# Nanobody mutations at the interface with a Shinella response regulator

The target was a response regulator from Shinella.

Target sequence: MRKVLVVEDEVLIRLTLVDALHEAGFDVLDTGSAEHAIEIINAQTIHLLFTDIQLPGKLTGLDLAHRVFERFPDAGIIVASGRIQPMSTDLPPAAKFFSKPFGFDEIIACFKGMNRP

Starting nanobody sequence: QVQLQESGGGLVQAGGSLRLSCAASGTTVSDVTMGWYRQAPGKEREFVATIRILGFTKYADSVKGRFTISRDNAKNTVYLQMNSLKPEDTAVYYCAVSEKGGGISGGEYDYWGQGTQVTVSS

A model of the two together, with the target as the first chain:
């Protein structure tokens, strides 16, 4: 069972996505900040990351995405934003970008296509 | 308030090296995204390099392998080491800061320095 870290400061979006990913068969961890997310990845392995770019604190979801890629090069990464539109070269290799609003089914389908043997 | 002062520019022959410095005040360089941009006469300002809070660096394709961005937290300074310089590198080089959410090609930088001239003779 692949472990997904969901990083999103909007509680309704975060909890709804967590529930959808649980239903899809993922093991899910969640938090509202990049700083807490870094504590989580220092303590355990994750296989997939979903992160919003704009998060509370000093770090953004882009900073988090690059740290996850550095620590877990095979991890699948989705970056989402409603305000900031990164170029593909601003993201870790093979990371995917979704503009808000997005469908949770799209996120799930994207994750199912990542890390395939 | 954030202030950025570039230095280290000058005239150099093709193939030479320069190190640009960007001294920051009003912010801590390890707490922000820092970047270098350049503007040649008659051209738009273009991205050169960035270093993010956690140390991730990105370079324009035209400078990869020749330029290195780094920072010295004790001196609150960001550097651009420029090696194997070409006449095409001639430009005014600007240091920039993004405090949150920016510092990417599609994002915005909050503060800019005054610029330092680099001239590479053939």
């Amino acid at each position: 069972m692949r472990k997904v870290l969901v990083v999103e400061d909007e509680v309704l979006i975060r909890l709804t996505l967590v529930d959808a990913l649980h239903e899809a068969g993922f093991d899910v961890l969640d938090t509202g900040s990049a700083e807490h997310a870094i504590e989580i990845i220092n303590a355990q392995t994750i296989h997939l990351l979903f992160t919003d770019i704009q998060l509370p604190g000093k770090l953004t979801g882009l900073d988090l995405a690059h740290r996850v890629f550095e620590r877990f090069p095979d991890a699948g990464i989705i970056v989402a934003s409603g305000r900031i539109q990164p170029m593909s070269t601003d993201l870790p290799p093979a990371a995917k970008f979704f503009s808000k609003p997005f469908g949770f089914d799209e996120i799930i389908a994207c994750f199912k296509g990542m890390n395939r043997p | 308030q954030v202030q950025l002062q570039e230095s280290g520019g000058g005239l150099v022959q093709a193939g030479g090296s320069l190190r640009l410095s960007c001294a920051a005040s009003g912010t801590t360089v390890s707490d922000v995204t820092m970047g270098w941009y350049r503007q040649a006469p008659g051209k738009e300002r273009e991205f050169v390099a960035t270093i993010r809070i956690l140390g991730f660096t990105k370079y324009a394709d035209s400078v990869k392998g020749r330029f290195t961005i780094s920072r010295d937290n004790a001196k609150n300074t960001v550097y651009l080491q420029m090696n194997s310089l070409k006449p095409e590198d001639t430009a005014v080089y600007y240091c920039a800061v993004s405090e949150k959410g920016g510092g990417i090609s599609g994002g915005e930088y909050d503060y800019w320095g005054q610029g330092t001239q680099v001239t590479v003779s053939s």

All structures and effects on binding described here were predicted by computation, and none was measured in an experiment.

## CDR1 and the middle of CDR3

Step 1 mutated the binder's aspartate 31 to glutamine in CDR1 (numbering is sequential along each chain), and the modelled interaction got weaker. Asp31 had rested against target Lys58 and formed a salt bridge with it. The variant could not be placed reliably on the target, so its contacts were unknown, but a neutral amide was probably a poor substitute in that charge pair. The starting design remained the baseline.

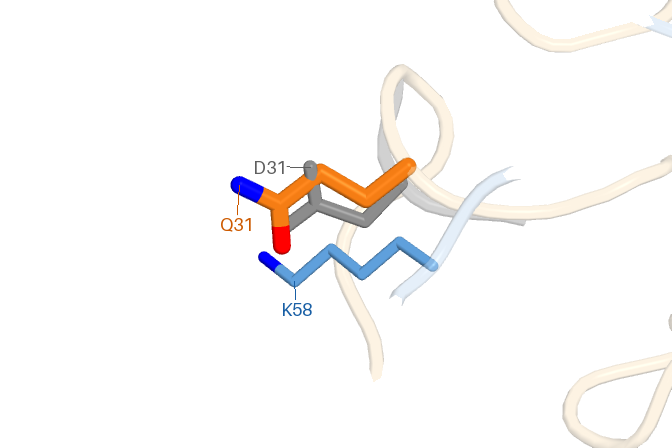
Aspartate 31 (gray) to glutamine (orange) beside target Lys58 (blue), with the variant laid onto the earlier design's pose. Dashes in these pictures mark polar contacts in a single prediction; the text follows the consensus of the predictions, so the two can differ.

Step 2 changed glycine 102 to leucine in CDR3 and was predicted to strengthen binding. Gly102 had made no consistent contact, whereas Leu102 packed against target Gln54 and Ile84. The added nonpolar surface apparently outweighed the loss of a contact between binder Ile104 and target Pro86. This variant became the baseline.

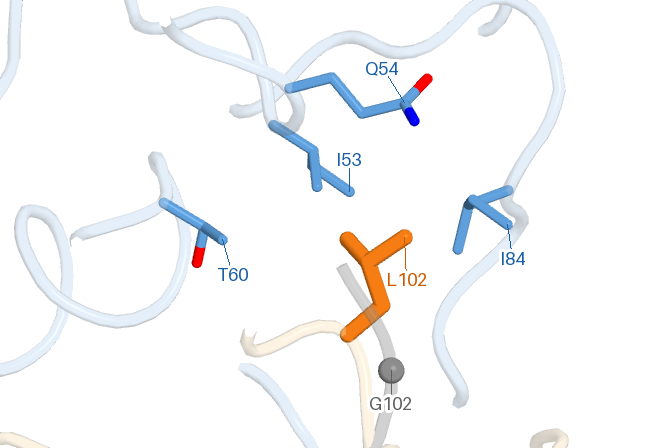
Glycine 102 to leucine, with target Ile53, Gln54, Thr60 and Ile84.

In step 3, aspartate 31 to arginine underperformed by a wide margin in silico and was discarded. Again, no dependable pose emerged. Arginine would bring a positive charge toward target Lys58, and replacing attraction with repulsion could explain why it cost more than glutamine had.

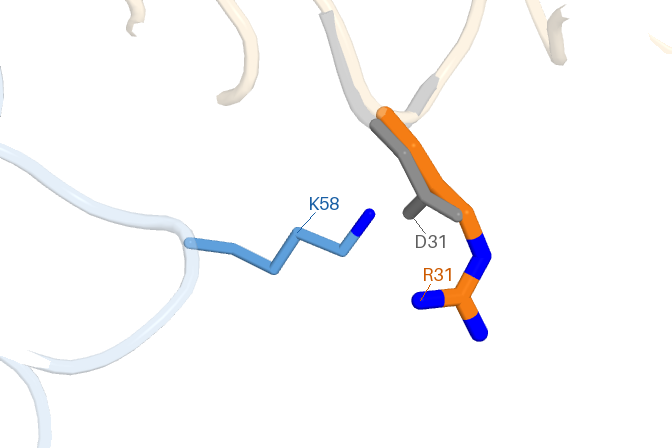
Aspartate 31 to arginine, with target Lys58.

## CDR2 opposite target His66 and Thr89

Step 4, phenylalanine 56 to histidine in CDR2, left predicted binding about the same. Phe56 had lain against His66, Arg67 and Glu70 on a target helix, while the smaller histidine ring kept only His66. The other two contacts therefore seemed to contribute little. The baseline retained Phe56.

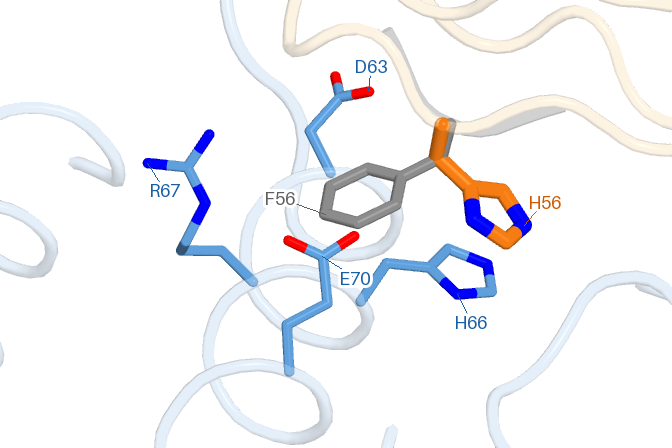
Phenylalanine 56 to histidine, with target Asp63, His66, Arg67 and Glu70.

Step 5 mutated the binder's lysine 58 to isoleucine, also in CDR2, and outperformed the baseline in silico. The lysine had packed against target Thr89, hydrogen-bonded to its side chain and backbone, and formed a salt bridge with target Asp90. Ile58 gave up the polar bonds and simply packed against both residues. Elsewhere, binder Glu108 gained a salt bridge with target Arg83, and binder Leu54 lost contact with target Arg67.

Polar bonds at a protein surface compete with water, so a compact nonpolar side chain may have served as well as a flexible charged one. The new salt bridge could also have contributed. Ile58 was carried forward alongside Leu102.

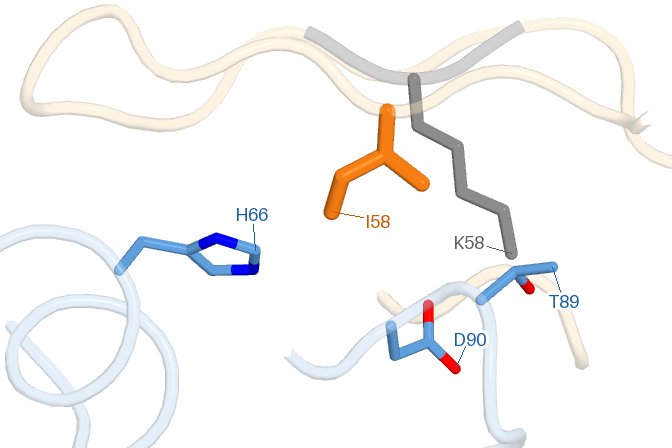
Binder lysine 58 to isoleucine, with target His66, Thr89 and Asp90.

Step 6 applied phenylalanine 56 to histidine to this new baseline, and the two designs were comparable by the score. His56 again lost target Arg67 and Glu70 but now added a hydrogen bond to its packing with target His66, while binder Leu54 regained Arg67. These gains and losses may have offset each other. Phe56 stayed.

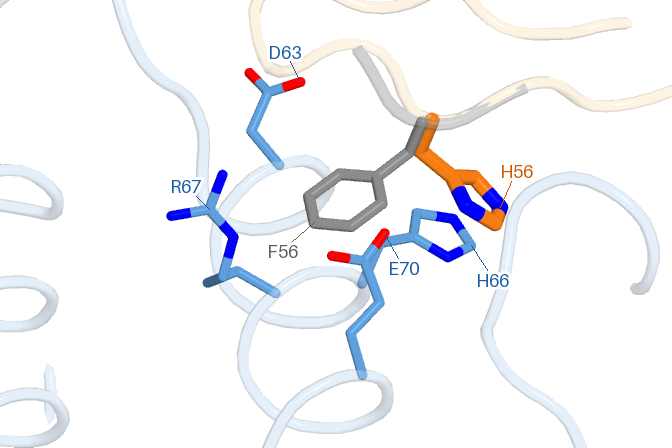
Phenylalanine 56 to histidine in the Ile58 binder, with target Asp63, His66, Arg67 and Glu70.

## CDR3 along the target loops and Asp90

In step 7, glycine 106 to isoleucine was predicted to weaken binding greatly and was rejected. Gly106 had only grazed target Met87, and the variant had no reliable placement from which to read new contacts. A bulky, beta-branched residue may have crowded the site or restricted a backbone conformation that glycine allowed.

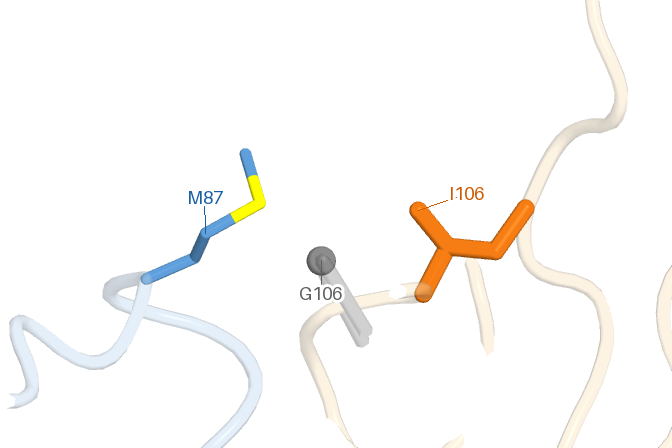
Glycine 106 to isoleucine near target Met87, with the variant laid onto the earlier design's pose.

Step 8, glycine 106 to leucine, was also far inferior by the score and was not kept. The light contact with target Met87 again gave way to an uncertain binding mode. Because leucine branches farther from the backbone than isoleucine, beta-branching alone was unlikely to be the cause.

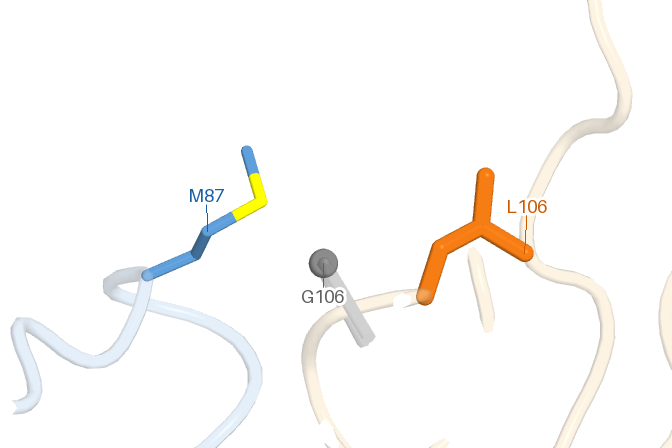
Glycine 106 to leucine near target Met87, with the variant superimposed on the earlier design's pose.

Step 9 changed isoleucine 104 to asparagine, which made the modelled interaction weaker. Ile104 had packed against target Asp90, whereas Asn104 only brushed Asp90 and Met87. Binder Leu102 also lost target Gln54, and the salt bridge from binder Glu108 to target Arg83 disappeared. The nonpolar isoleucine, which was retained, may thus have helped to seat the surrounding loop.

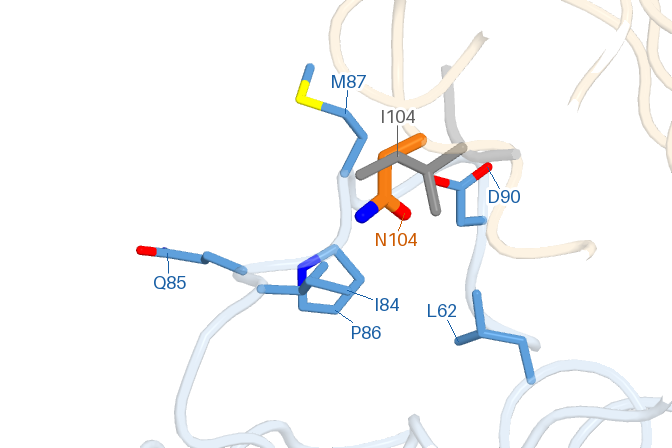
Isoleucine 104 to asparagine, with target Leu62, Ile84, Gln85, Pro86, Met87 and Asp90.

With glycine 101 to histidine in step 10, the design heavily underperformed the baseline in silico. Gly101 had made marginal contact with target Lys58 and Thr60. His101 kept only the latter, and binder Leu102 gained packing with target Ile53. These small shifts did not explain so large a decline, although the loop may have needed the flexibility or small size of glycine. Gly101 was kept.

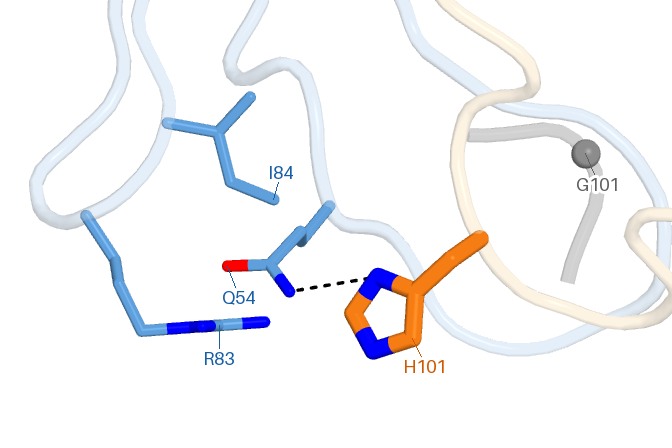
Glycine 101 to histidine near target Gln54, Arg83 and Ile84, with the earlier binder laid onto the new pose.

Step 11 mutated serine 105 to lysine and was predicted to weaken binding. The serine hydroxyl had hydrogen-bonded to target Thr89 and Asp90. Lys105 preserved a backbone hydrogen bond to Asp90 and lay along target Met87, Thr89 and Asp90, but it lost both side-chain bonds and formed no salt bridge with the aspartate. Binder Glu108 also lost its pairing with target Arg83. Broader packing apparently did not compensate, and the mutation was dropped.

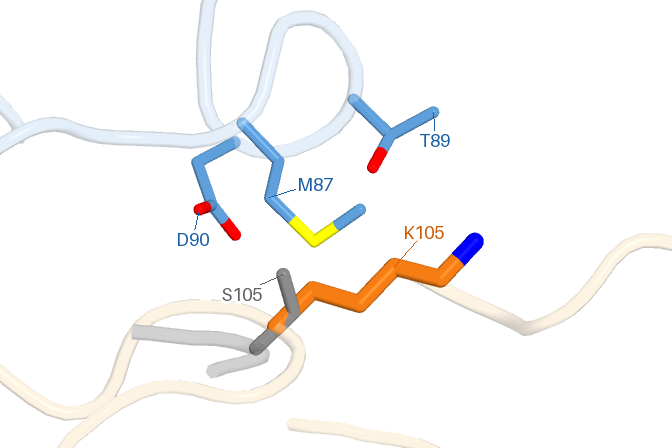
Serine 105 to lysine, with target Met87, Thr89 and Asp90.

Serine 105 to arginine, in step 12, likewise underperformed in silico. Arg105 packed against the same three target residues and kept both the backbone bond to Asp90 and a hydrogen bond to Thr89. The loss it shared with lysine was the side-chain hydrogen bond to Asp90, suggesting that a short hydroxyl suited this site better than a long cation. The baseline kept Ser105.

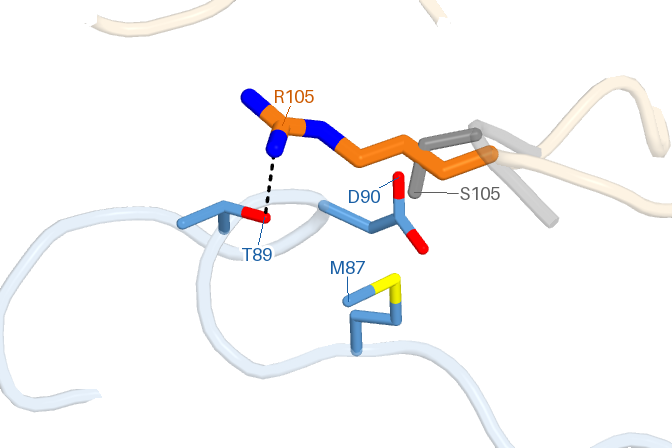
Serine 105 to arginine, with target Met87, Thr89 and Asp90.

Step 13 changed glycine 106 to alanine, and the modelled interaction became much weaker. Where glycine had skimmed target Met87, one added methyl group was enough to leave the complex without a trustworthy pose. Together with isoleucine and leucine, this pointed to a need for glycine itself, whether for lack of room or for its backbone angles. Gly106 remained.

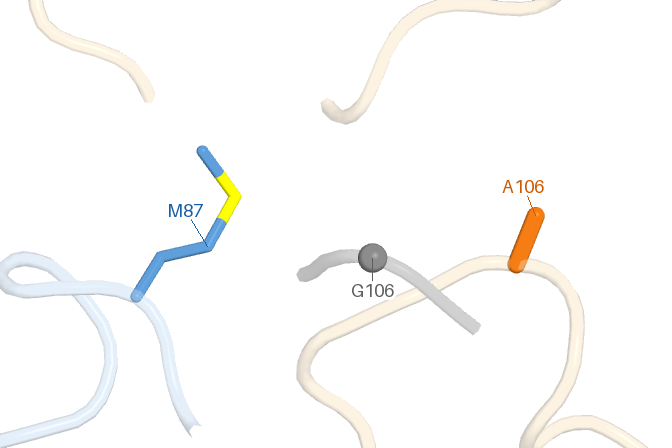
Glycine 106 to alanine near target Met87, with the variant laid onto the earlier design's pose.

In step 14, leucine 102 to arginine proved far inferior by the score and was discarded. In the baseline, Leu102 packed against target Gln54, Thr60 and Ile84. Arg102 scarcely reached the first two and lost Ile84, and the salt bridge between binder Glu108 and target Arg83 was also lost. A charged guanidinium group was probably ill suited to this partly nonpolar patch, particularly with Arg83 nearby.

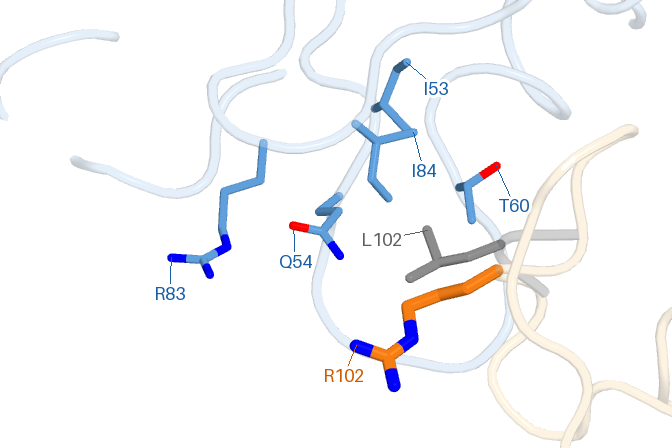
Leucine 102 to arginine, with target Ile53, Gln54, Thr60, Arg83 and Ile84.

## Nonpolar contacts and the base of CDR3

Step 15, the binder's isoleucine 58 to leucine, made no appreciable difference in silico. Ile58 had contacted target Thr89 and Asp90, while Leu58 contacted only Asp90. The position seemed to tolerate either aliphatic shape, and the baseline continued with isoleucine.

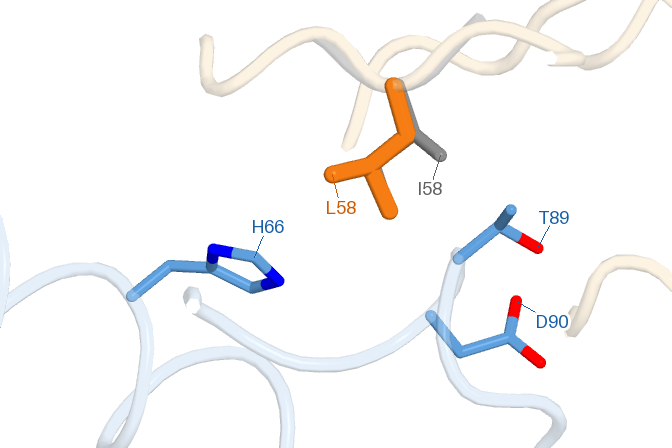
Binder isoleucine 58 to leucine, with target His66, Thr89 and Asp90.

Step 16 mutated leucine 102 to asparagine and was predicted to weaken binding. Asn102 held on to target Ile84 but lost the packing that leucine had made with target Gln54 and Thr60. The penalty was smaller than for arginine, consistent with a site that preferred a nonpolar group but accepted a small neutral amide more readily than a long charged chain. Leu102 was retained.

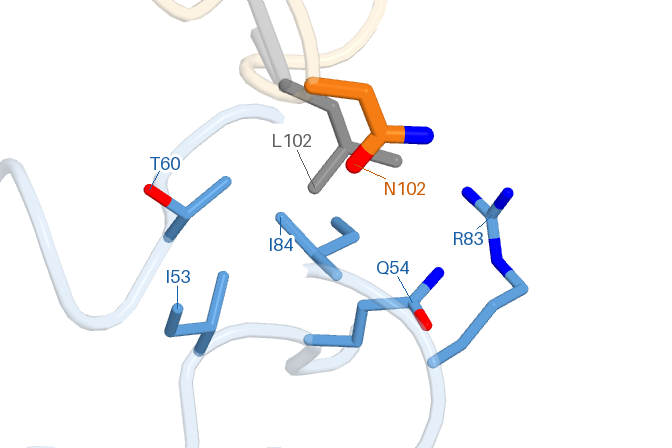
Leucine 102 to asparagine, with target Ile53, Gln54, Thr60, Arg83 and Ile84.

In step 17, serine 98 to alanine at the base of CDR3 made the modelled interaction stronger. Neither residue touched the target consistently. Elsewhere, binder Leu54 regained target Arg67, binder Leu102 exchanged target Gln54 for target Ile53, and binder Arg52 lost its hydrogen bond to target Thr60. No direct contact explained the gain, which may have come from a subtle repositioning of the loop. Ala98 joined Ile58 and Leu102 in the baseline.

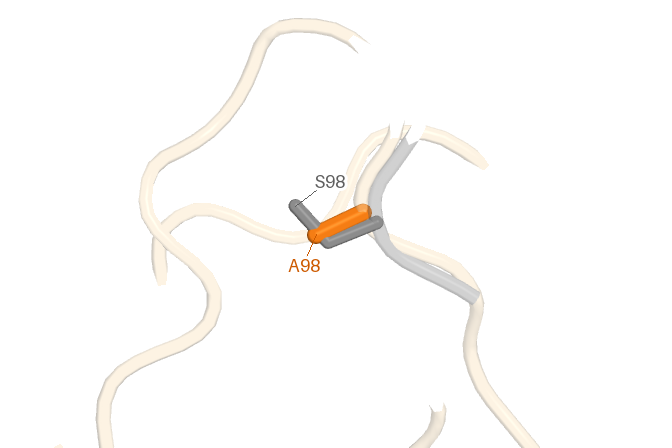
Serine 98 to alanine, with no target residue close enough to be drawn.

Step 18, leucine 54 to phenylalanine in CDR2, was inferior to that baseline by the score. Phe54 kept the leucine's contacts with target Leu59, Asp63 and Arg67 and added target Ile38, so the contacts alone did not account for the decline. The larger, rigid ring may have fitted less comfortably against the helix. Leu54 stayed.

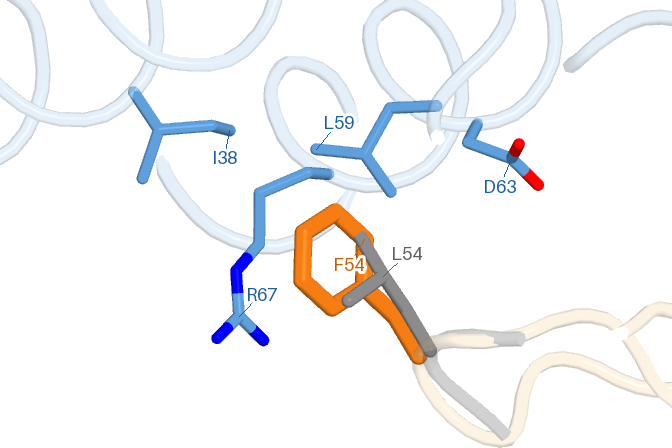
Leucine 54 to phenylalanine, with target Ile38, Leu59, Asp63 and Arg67.

Step 19 changed isoleucine 104 to glutamate and was predicted to weaken binding sharply. Ile104 had packed against target Ile84 and Asp90. Glu104 lost Ile84 and, while still touching Asp90, put a negative charge close to its carboxylate. Binder Ile58 lost target Thr89 and Asp90, although binder Arg52 and Leu102 both gained contact with target Thr60. Charge repulsion on top of lost nonpolar packing plausibly made glutamate more costly than asparagine had been. The mutation was rejected.

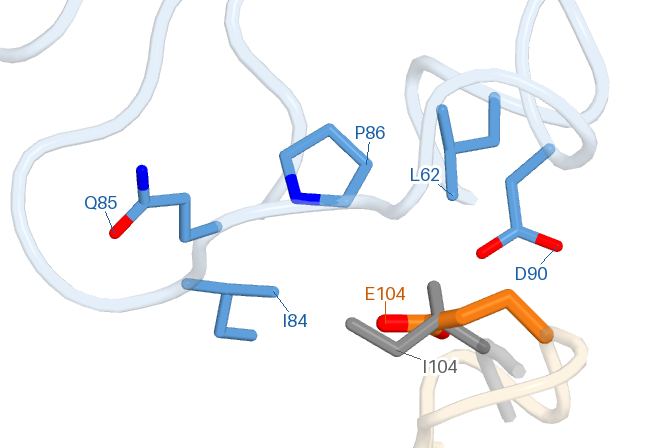
Isoleucine 104 to glutamate, with target Leu62, Ile84, Gln85, Pro86 and Asp90.

## The interface as a whole

The best design combined lysine 58 to isoleucine, serine 98 to alanine and glycine 102 to leucine. It far outperformed the starting nanobody in silico, and its interface was predicted with moderate confidence.

Final nanobody sequence: QVQLQESGGGLVQAGGSLRLSCAASGTTVSDVTMGWYRQAPGKEREFVATIRILGFTIYADSVKGRFTISRDNAKNTVYLQMNSLKPEDTAVYYCAVAEKGLGISGGEYDYWGQGTQVTVSS

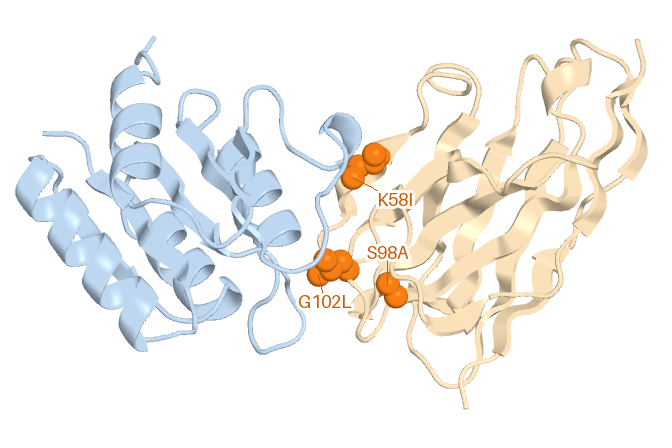
The final complex, with the target in pale blue, the binder in pale orange and the mutated side chains Ile58, Ala98 and Leu102 as orange spheres.

In CDR1 and CDR2, the predictions favored an acidic residue at binder position 31 opposite target Lys58, and leucine over phenylalanine at 54 against target Leu59, Asp63 and Arg67. Either phenylalanine or histidine served at 56 against target His66, as did either isoleucine or leucine at 58 beside target Asp90. The final model also paired binder Arg52 with target Asp63 and binder Glu108 with target Arg83, and set binder Ile53 against target Lys58 and Leu59, although these binder positions were never mutated.

In CDR3, the predictions favored aliphatic side chains at 102 and 104, facing the target surface formed by Ile53, Arg83, Ile84 and Asp90, and a small hydroxyl at 105 to hydrogen-bond with Asp90. Alanine at 98 and glycines at 101 and 106 were preferred despite little or no direct contact, probably because they shaped the loop. The changes to avoid, according to the models, were neutralizing or reversing the charge at 31, placing polar or charged residues at 102 or 104, using long basic residues at 105, and adding bulk at either glycine.